# An antibody Fv against ribosomal protein uL24

The starting design is an antibody Fv that sits on large ribosomal subunit protein uL24 mainly through CDR-H3 and CDR-L3. All structures and binding effects described here are computed predictions, not laboratory measurements.

Target: MQIRKDDQVEVITGDDKGSPTNRKIAKVLRVLPEKNKIVVEGVNRVWKHLKPSAKNQQGGRLSKEMPIDASNVMLYCPSCKRGVRIGHRFAENGQKQRYCKACSASLGSVGPVKPAHATAAKK

Starting design: VH: QVQLQQSGAELVRAGSSVKMSCKASGYTFTNHAINWVKQRPGQGLEWIGYIYPKTGVTSYNEKFKGKTTLTVDRSSSTAYMQLRSLTSEDAAVYFCARGGIGGNYPFTIGMASWGQGTTLTVSS VL: DIQMTQTTSSLSASLGDRVTISCRASQDIGDDLNWYQQKPDGTVKLLIYYASKLYSGVPSRFSGSGSGTDYSLTISNLEHEDIATYFCQQDDELPYTFGGGTKLEIK

Backbone model:
């Protein structure tokens, strides 16, 4: 899964989808890689029955974000100001990066430095 | 219609350099990257690199970094590839292709438009 | 670099047949897989992008499927114009890489 906790994403399909002039951009709260699902802030909110507590004295019902399919979102590119398709490339230090396929900007590093791609001492 | 018109066949001597062109029409040249792809006779396709005309940013397959230089002339909507220090290994058909970077969609379509190819023959 | 493998280098089929061409990536490429057709005259066209999306103007008898490391191009109801070599290509990770190609002949 290319999406990480705390990434910003655009919701591109479903009931919470925005429009080109009012895009739904929100933060990923949790990733569920085994089912290819994610939980996105303010997206797919449903009512959940809760027992009364100090936080919610009524108990009853509370709105909560439920998982959505990762295919319903795209990673946000700050330069393009929208969700974009991404690719991968390696920086000179061997760090794998996500890059924006719309403008080529780096969208952060993913995974550890791989020795095969590092610009370490030649032999 | 999107068209990529490549320069004609080249016969050049080993050790020399050659520069090929890829003239684009039918779209806004600066909005899409131009890729270059090598095909040796009876062999598959090998990506050389791309240039994004809007920014001039290039990306090269490491195999070709010392061999090739990619440039553009925005005023004539033309991309160029120079190959240096030619050997028999460089004899191939070279394609330019539009895609990979650019566009105003949240996704890319791959290399949707290809030139007709430029055949390079290298003589001893 | 991600290696793309098309184990079948050539195949022969009859008009009206349904054929499937396989492509395997050396690692998960997240559906970042394109299919190209190269005609005998050398002309190259995009058929399928993002593993399964049909490019504009491509006949619906072409379809793509697969995920992870294993992908397929299916051509239904073969026509004479389908004589070509078919290449898969990944665009998940630079450098972009192609499969070795599968040459299709019709008898």

Binder residues carry H: (heavy) or L: (light), target residues have no prefix, and numbering is sequential along each chain. CDR-H3 lies over Met74, Tyr99 and Lys101, while CDR-L3 runs alongside His88. Light-chain acids pair with Arg85, Lys96 and Lys101. Each mutant is made from and compared with the template, the best design so far.

## H:Y105R

H:Tyr105, in CDR-H3, only grazes Arg82. With arginine here, predicted binding is much weaker. No reliable pose emerges; possibly the loop, as it stands, holds the new charge too near the target's basic residues.

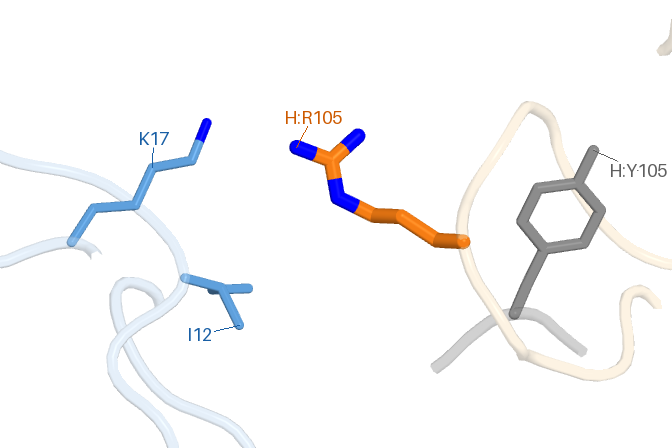
H:Y105R overlaid on the template's pose near Ile12 and Lys17, with the old side chain gray, the new one orange and target residues blue. Here and below, any dashes link polar atoms that lie close in one sampled model; the text counts only contacts that most of the models share.

## L:D91N + L:E93Y + L:L94F

L:Asp91 forms a salt bridge with Lys101. L:Glu93 pairs with Lys96 and rests on His88 and Phe90, while L:Leu94 lies against Arg89 and Tyr99. The mutant comes out far behind in the prediction, without a trustworthy pose. Lost negative charge and added aromatic bulk are both plausible causes.

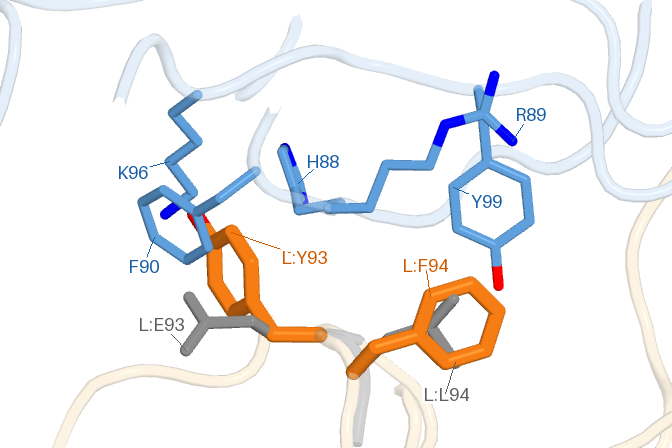
L:E93Y and L:L94F overlaid on the template's pose beside His88, Arg89, Phe90, Lys96 and Tyr99.

## H:N104Y + H:Y105R + H:P106G

H:Asn104 and H:Tyr105 brush Arg82, and H:Pro106 sits on Met74. The modelled interaction gets stronger, and this mutant becomes the template.

H:Tyr104 now packs against Arg82. H:Arg105 forms a salt bridge with Glu10, contacts Met74 and Arg82, and hydrogen-bonds to the backbone of Gly83 and Arg85, although it approaches the like-charged Arg23. H:Gly106 makes little contact. Since arginine alone fares poorly, its neighbors evidently matter. Glycine may free the loop to reach Glu10, but no replacement can be credited separately.

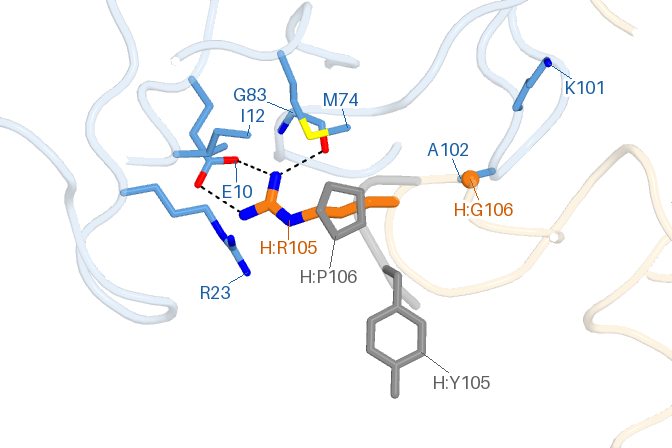
H:Y105R and H:P106G with Glu10, Ile12, Arg23, Met74 and Gly83.

## H:R105Y + H:G106P + H:F107G

These replacements affect the Glu10 partner H:Arg105, the lightly engaged H:Gly106, and H:Phe107, which covers Met74 and Arg85. Predicted affinity is essentially unchanged, so the template stays.

H:Tyr105 settles against Cys80, Arg82 and Ala102. H:Pro106 takes over Met74 and Arg85, which may offset the missing phenyl ring. Elsewhere, L:Asp32 loses its salt bridge to Arg85. The loop seems to have two comparable ways of covering this surface.

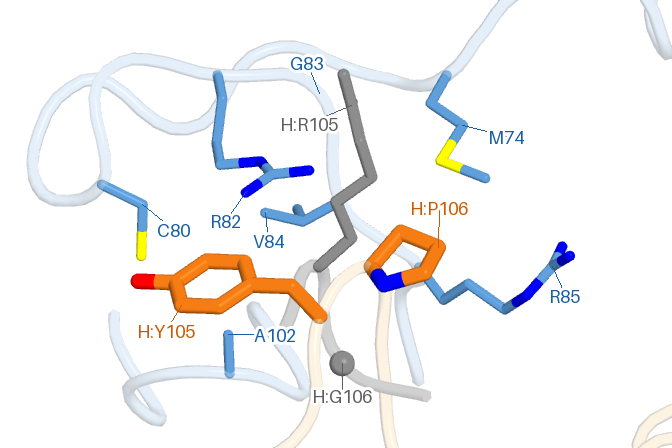
H:R105Y and H:G106P with Met74, Cys80, Arg82, Val84, Arg85 and Ala102.

## H:G102S

H:Gly102, in CDR-H3, makes a main-chain hydrogen bond with the backbone of Lys101. Serine is expected to hurt badly, and the model finds no dependable pose. This close approach may leave no room for a side chain, or require backbone angles that favor glycine.

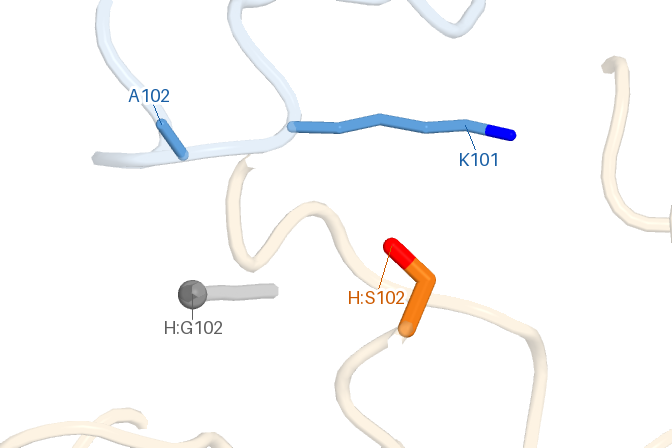
H:G102S overlaid on the template's pose near Lys101 and Ala102.

## H:A33L

H:Ala33, in CDR-H1, has no consistent target contact. Leucine raises predicted affinity and is carried forward.

The longer side chain reaches Ala102 and Cys103, probably filling a gap beside these small, nonpolar residues. The pose also shifts: H:Tyr50 gains packing against Tyr99 and Ser104, and H:Arg105 against Ile12, while H:Ile101 leaves Tyr99 and Lys101.

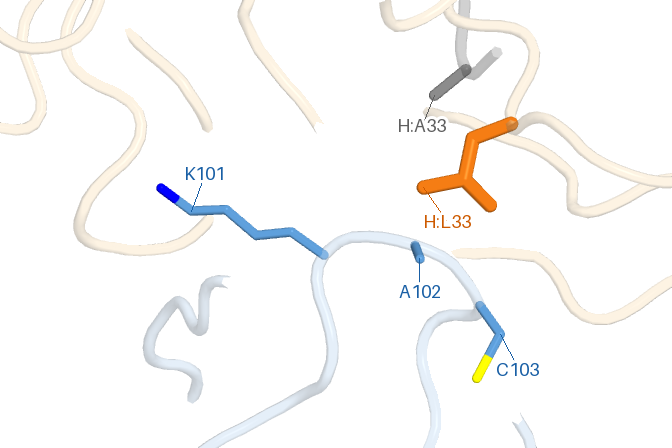
H:A33L beside Lys101, Ala102 and Cys103.

## L:D91S

In the current pose, L:Asp91 forms salt bridges with both Arg85 and Lys101. The modelled interaction gets much weaker with serine. L:Ser91 still hydrogen-bonds to Lys101, but the salt bridges disappear, as does the bond from H:Thr108 to Arg85. A neutral hydroxyl apparently cannot replace a carboxylate between two positive charges.

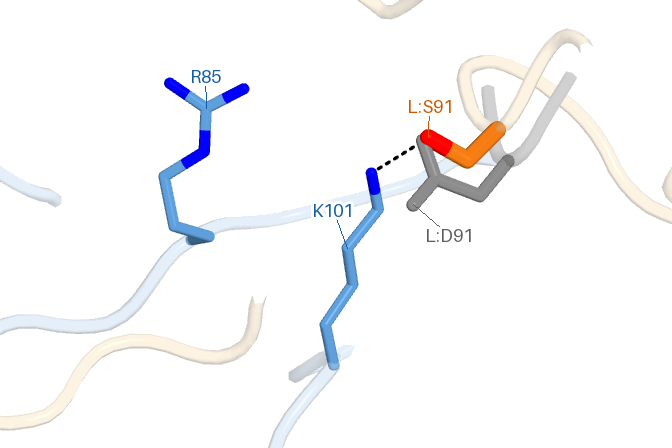
L:D91S with Arg85 and Lys101.

## H:V57S

H:Val57, in CDR-H2, lightly touches Ser104. Serine comes out behind in the prediction and makes no lasting target contact. So small a change in contacts does not readily explain the result.

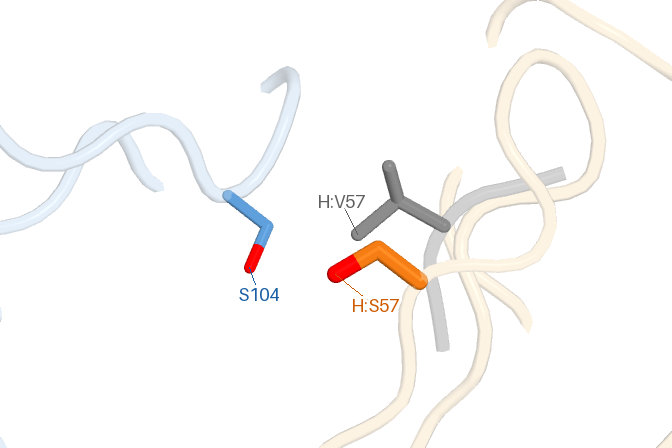
H:V57S near Ser104.

## H:L33P

H:Leu33 rests on Ala102 and Cys103. Predicted binding is far weaker with proline, which loses both contacts and merely skims Lys101. Like alanine, it is probably too short, and its ring may also distort CDR-H1.

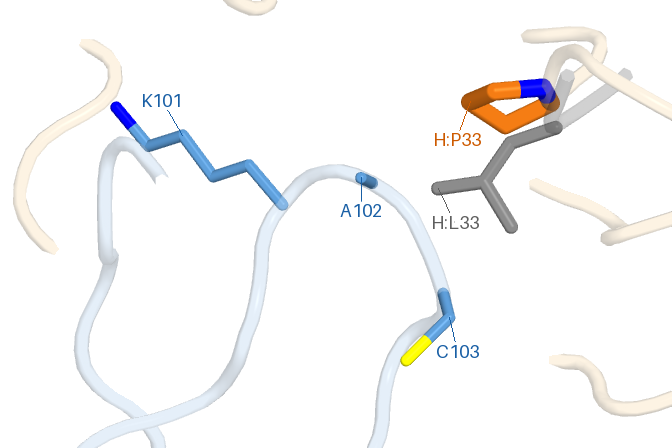
H:L33P with Lys101, Ala102 and Cys103.

## H:F107I

H:Phe107 now spans Ile12, Met74 and Arg85. The replacement is expected to hurt. Isoleucine keeps Met74 and Arg85 but misses Ile12, and H:Arg105 loses its bonds to Glu10 and Gly18, finding the Ser71 backbone instead. In this pose, the broad ring may both cover the hydrophobic patch and help position its neighbor.

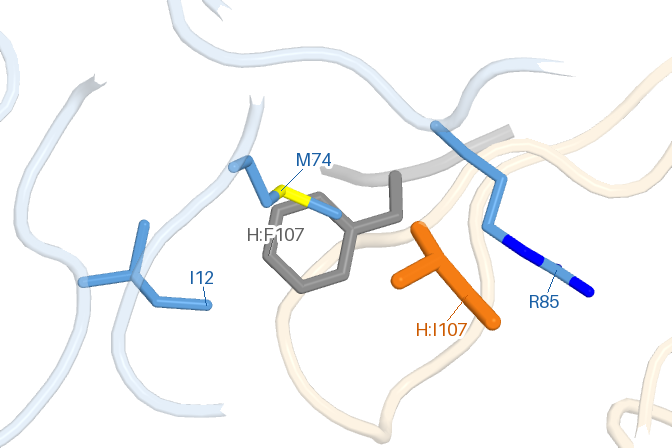
H:F107I against Ile12, Met74 and Arg85.

## L:D91P

L:Asp91 pairs with Arg85 and Lys101 and also bonds to Lys101 through its backbone. With proline, predicted affinity is much lower, and no convincing pose remains. As with serine, the missing charge is a likely cause, perhaps compounded by a constrained backbone.

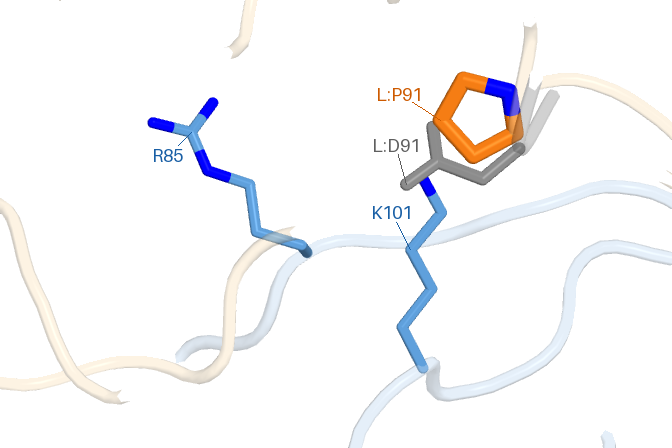
L:D91P with Arg85 and Lys101.

## L:L94K

L:Leu94 lies against Arg89 and Tyr99, its main chain hydrogen-bonded to that of His88. Lysine makes the modelled interaction far weaker, leaving the pose uncertain. It probably sacrifices hydrophobic packing while bringing a repulsive charge next to Arg89.

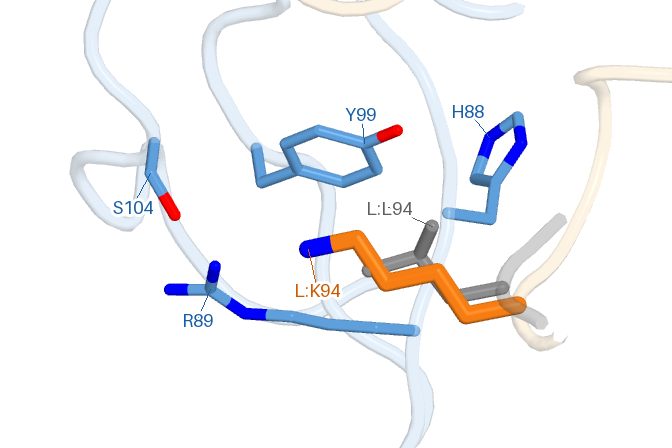
L:L94K overlaid on the template's pose beside His88, Arg89, Tyr99 and Ser104.

## H:R105Y + H:G106V + H:F107A

H:Arg105 engages Glu10, Ile12 and Gly18, H:Gly106 grazes Arg82, and H:Phe107 covers Ile12, Met74 and Arg85. Predicted binding is weaker for this mutant.

H:Tyr105 hydrogen-bonds to Glu10 and the Val11 backbone and still contacts Ile12. H:Val106 packs against Arg82, but H:Ala107 retains only a light touch on Arg85. Unlike the earlier H:Pro106, valine does not take over Met74. That uncovered surface may explain the difference, though the lost salt bridge could contribute.

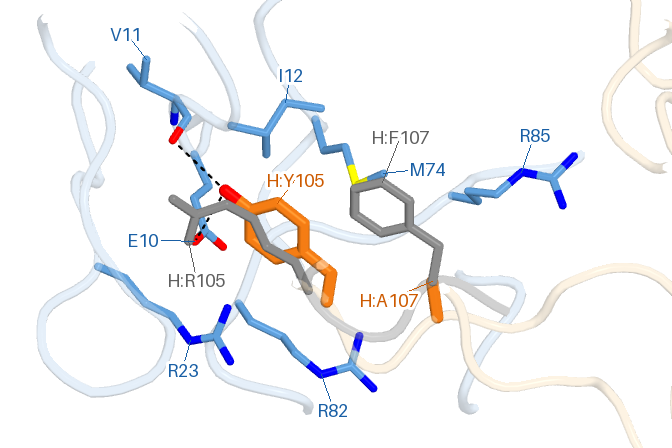
H:R105Y and H:F107A with Glu10, Val11, Ile12, Met74, Arg82 and Arg85.

## H:G99E

H:Gly99, at the base of CDR-H3, makes no regular contact with the target. Glutamate comes out far ahead in the prediction and joins the template.

H:Glu99 only brushes Lys101, and H:Gly106 gains a backbone hydrogen bond to Arg82. These contacts hardly account for so large a gain. Longer-range attraction to the basic surface, or a steadier loop, may be responsible.

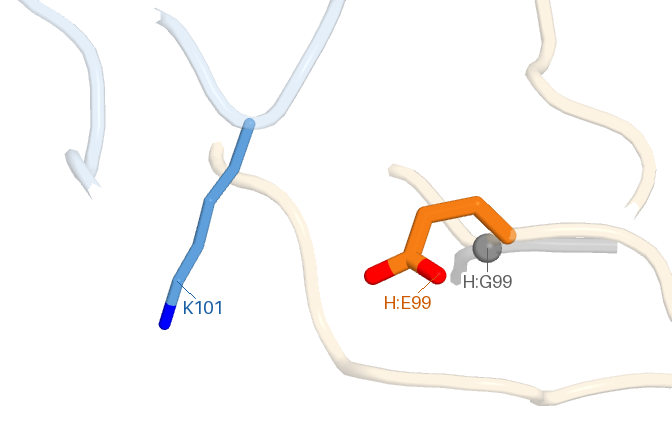
H:G99E near Lys101.

## H:Y104P + L:D92E + L:E93D

H:Tyr104 now rests on Pro20. L:Asp92 hydrogen-bonds to His88, and L:Glu93 lies over His88 and Phe90 while pairing with Lys96. Predicted affinity is lower, and the template is kept.

L:Glu92 preserves most of the bonding to His88, but the shorter L:Asp93 loses Phe90 and Lys96. H:Pro104 scarcely meets Pro20, and H:Phe107 comes off Arg85. Net charge is unchanged, suggesting that reach and shape matter, although the replacements are not separated.

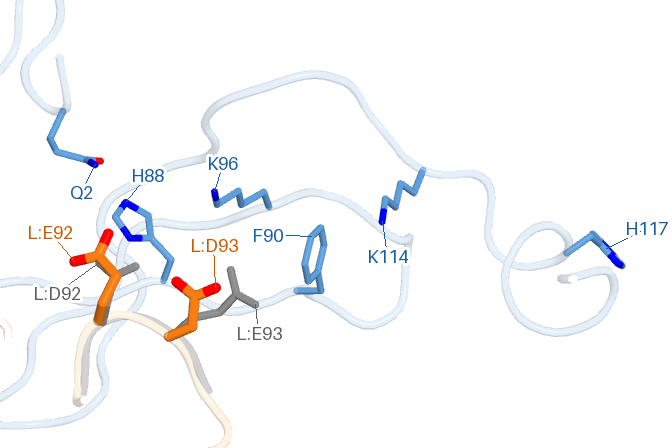
L:D92E and L:E93D with His88, Phe90 and Lys96 among the target residues shown.

## The resulting design

The best design carries H:A33L + H:G99E + H:N104Y + H:Y105R + H:P106G, with the light chain unchanged. Its predicted binding is much stronger than that of the starting design, and its interface is modelled with confidence.

Final design: VH: QVQLQQSGAELVRAGSSVKMSCKASGYTFTNHLINWVKQRPGQGLEWIGYIYPKTGVTSYNEKFKGKTTLTVDRSSSTAYMQLRSLTSEDAAVYFCAREGIGGYRGFTIGMASWGQGTTLTVSS VL: DIQMTQTTSSLSASLGDRVTISCRASQDIGDDLNWYQQKPDGTVKLLIYYASKLYSGVPSRFSGSGSGTDYSLTISNLEHEDIATYFCQQDDELPYTFGGGTKLEIK

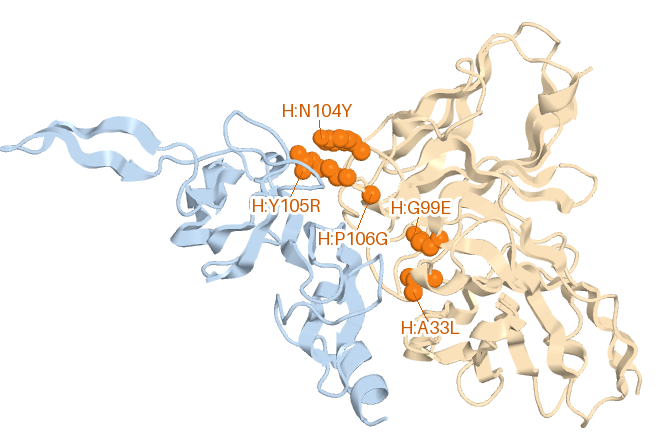
The final complex, with the target pale blue, the binder pale orange and the changed side chains as orange spheres.

## What uL24 wants from a binder

The predictions favor acids facing the target's basic residues. L:Asp91 and L:Asp32 pair with Arg85 and Lys101, L:Glu93 reaches Lys96, and H:Glu99 lies near Lys101. The main chain of L:Asp92 and L:Leu94 holds His88.

They also favor nonpolar side chains that fit their patches: H:Leu33 on Ala102 and Cys103, H:Phe107 across Ile12 and Met74, and L:Leu94 against Arg89 and Tyr99. H:Arg105 suits Glu10 when accompanied by H:Tyr104 and H:Gly106, and H:Gly102 and H:Val57 are best retained.

The models argue against removing the charge of L:Asp91, placing lysine beside Arg89, putting proline at H:33 or L:91, introducing H:Arg105 on its own, or shrinking H:Phe107 with nothing else to cover its patch.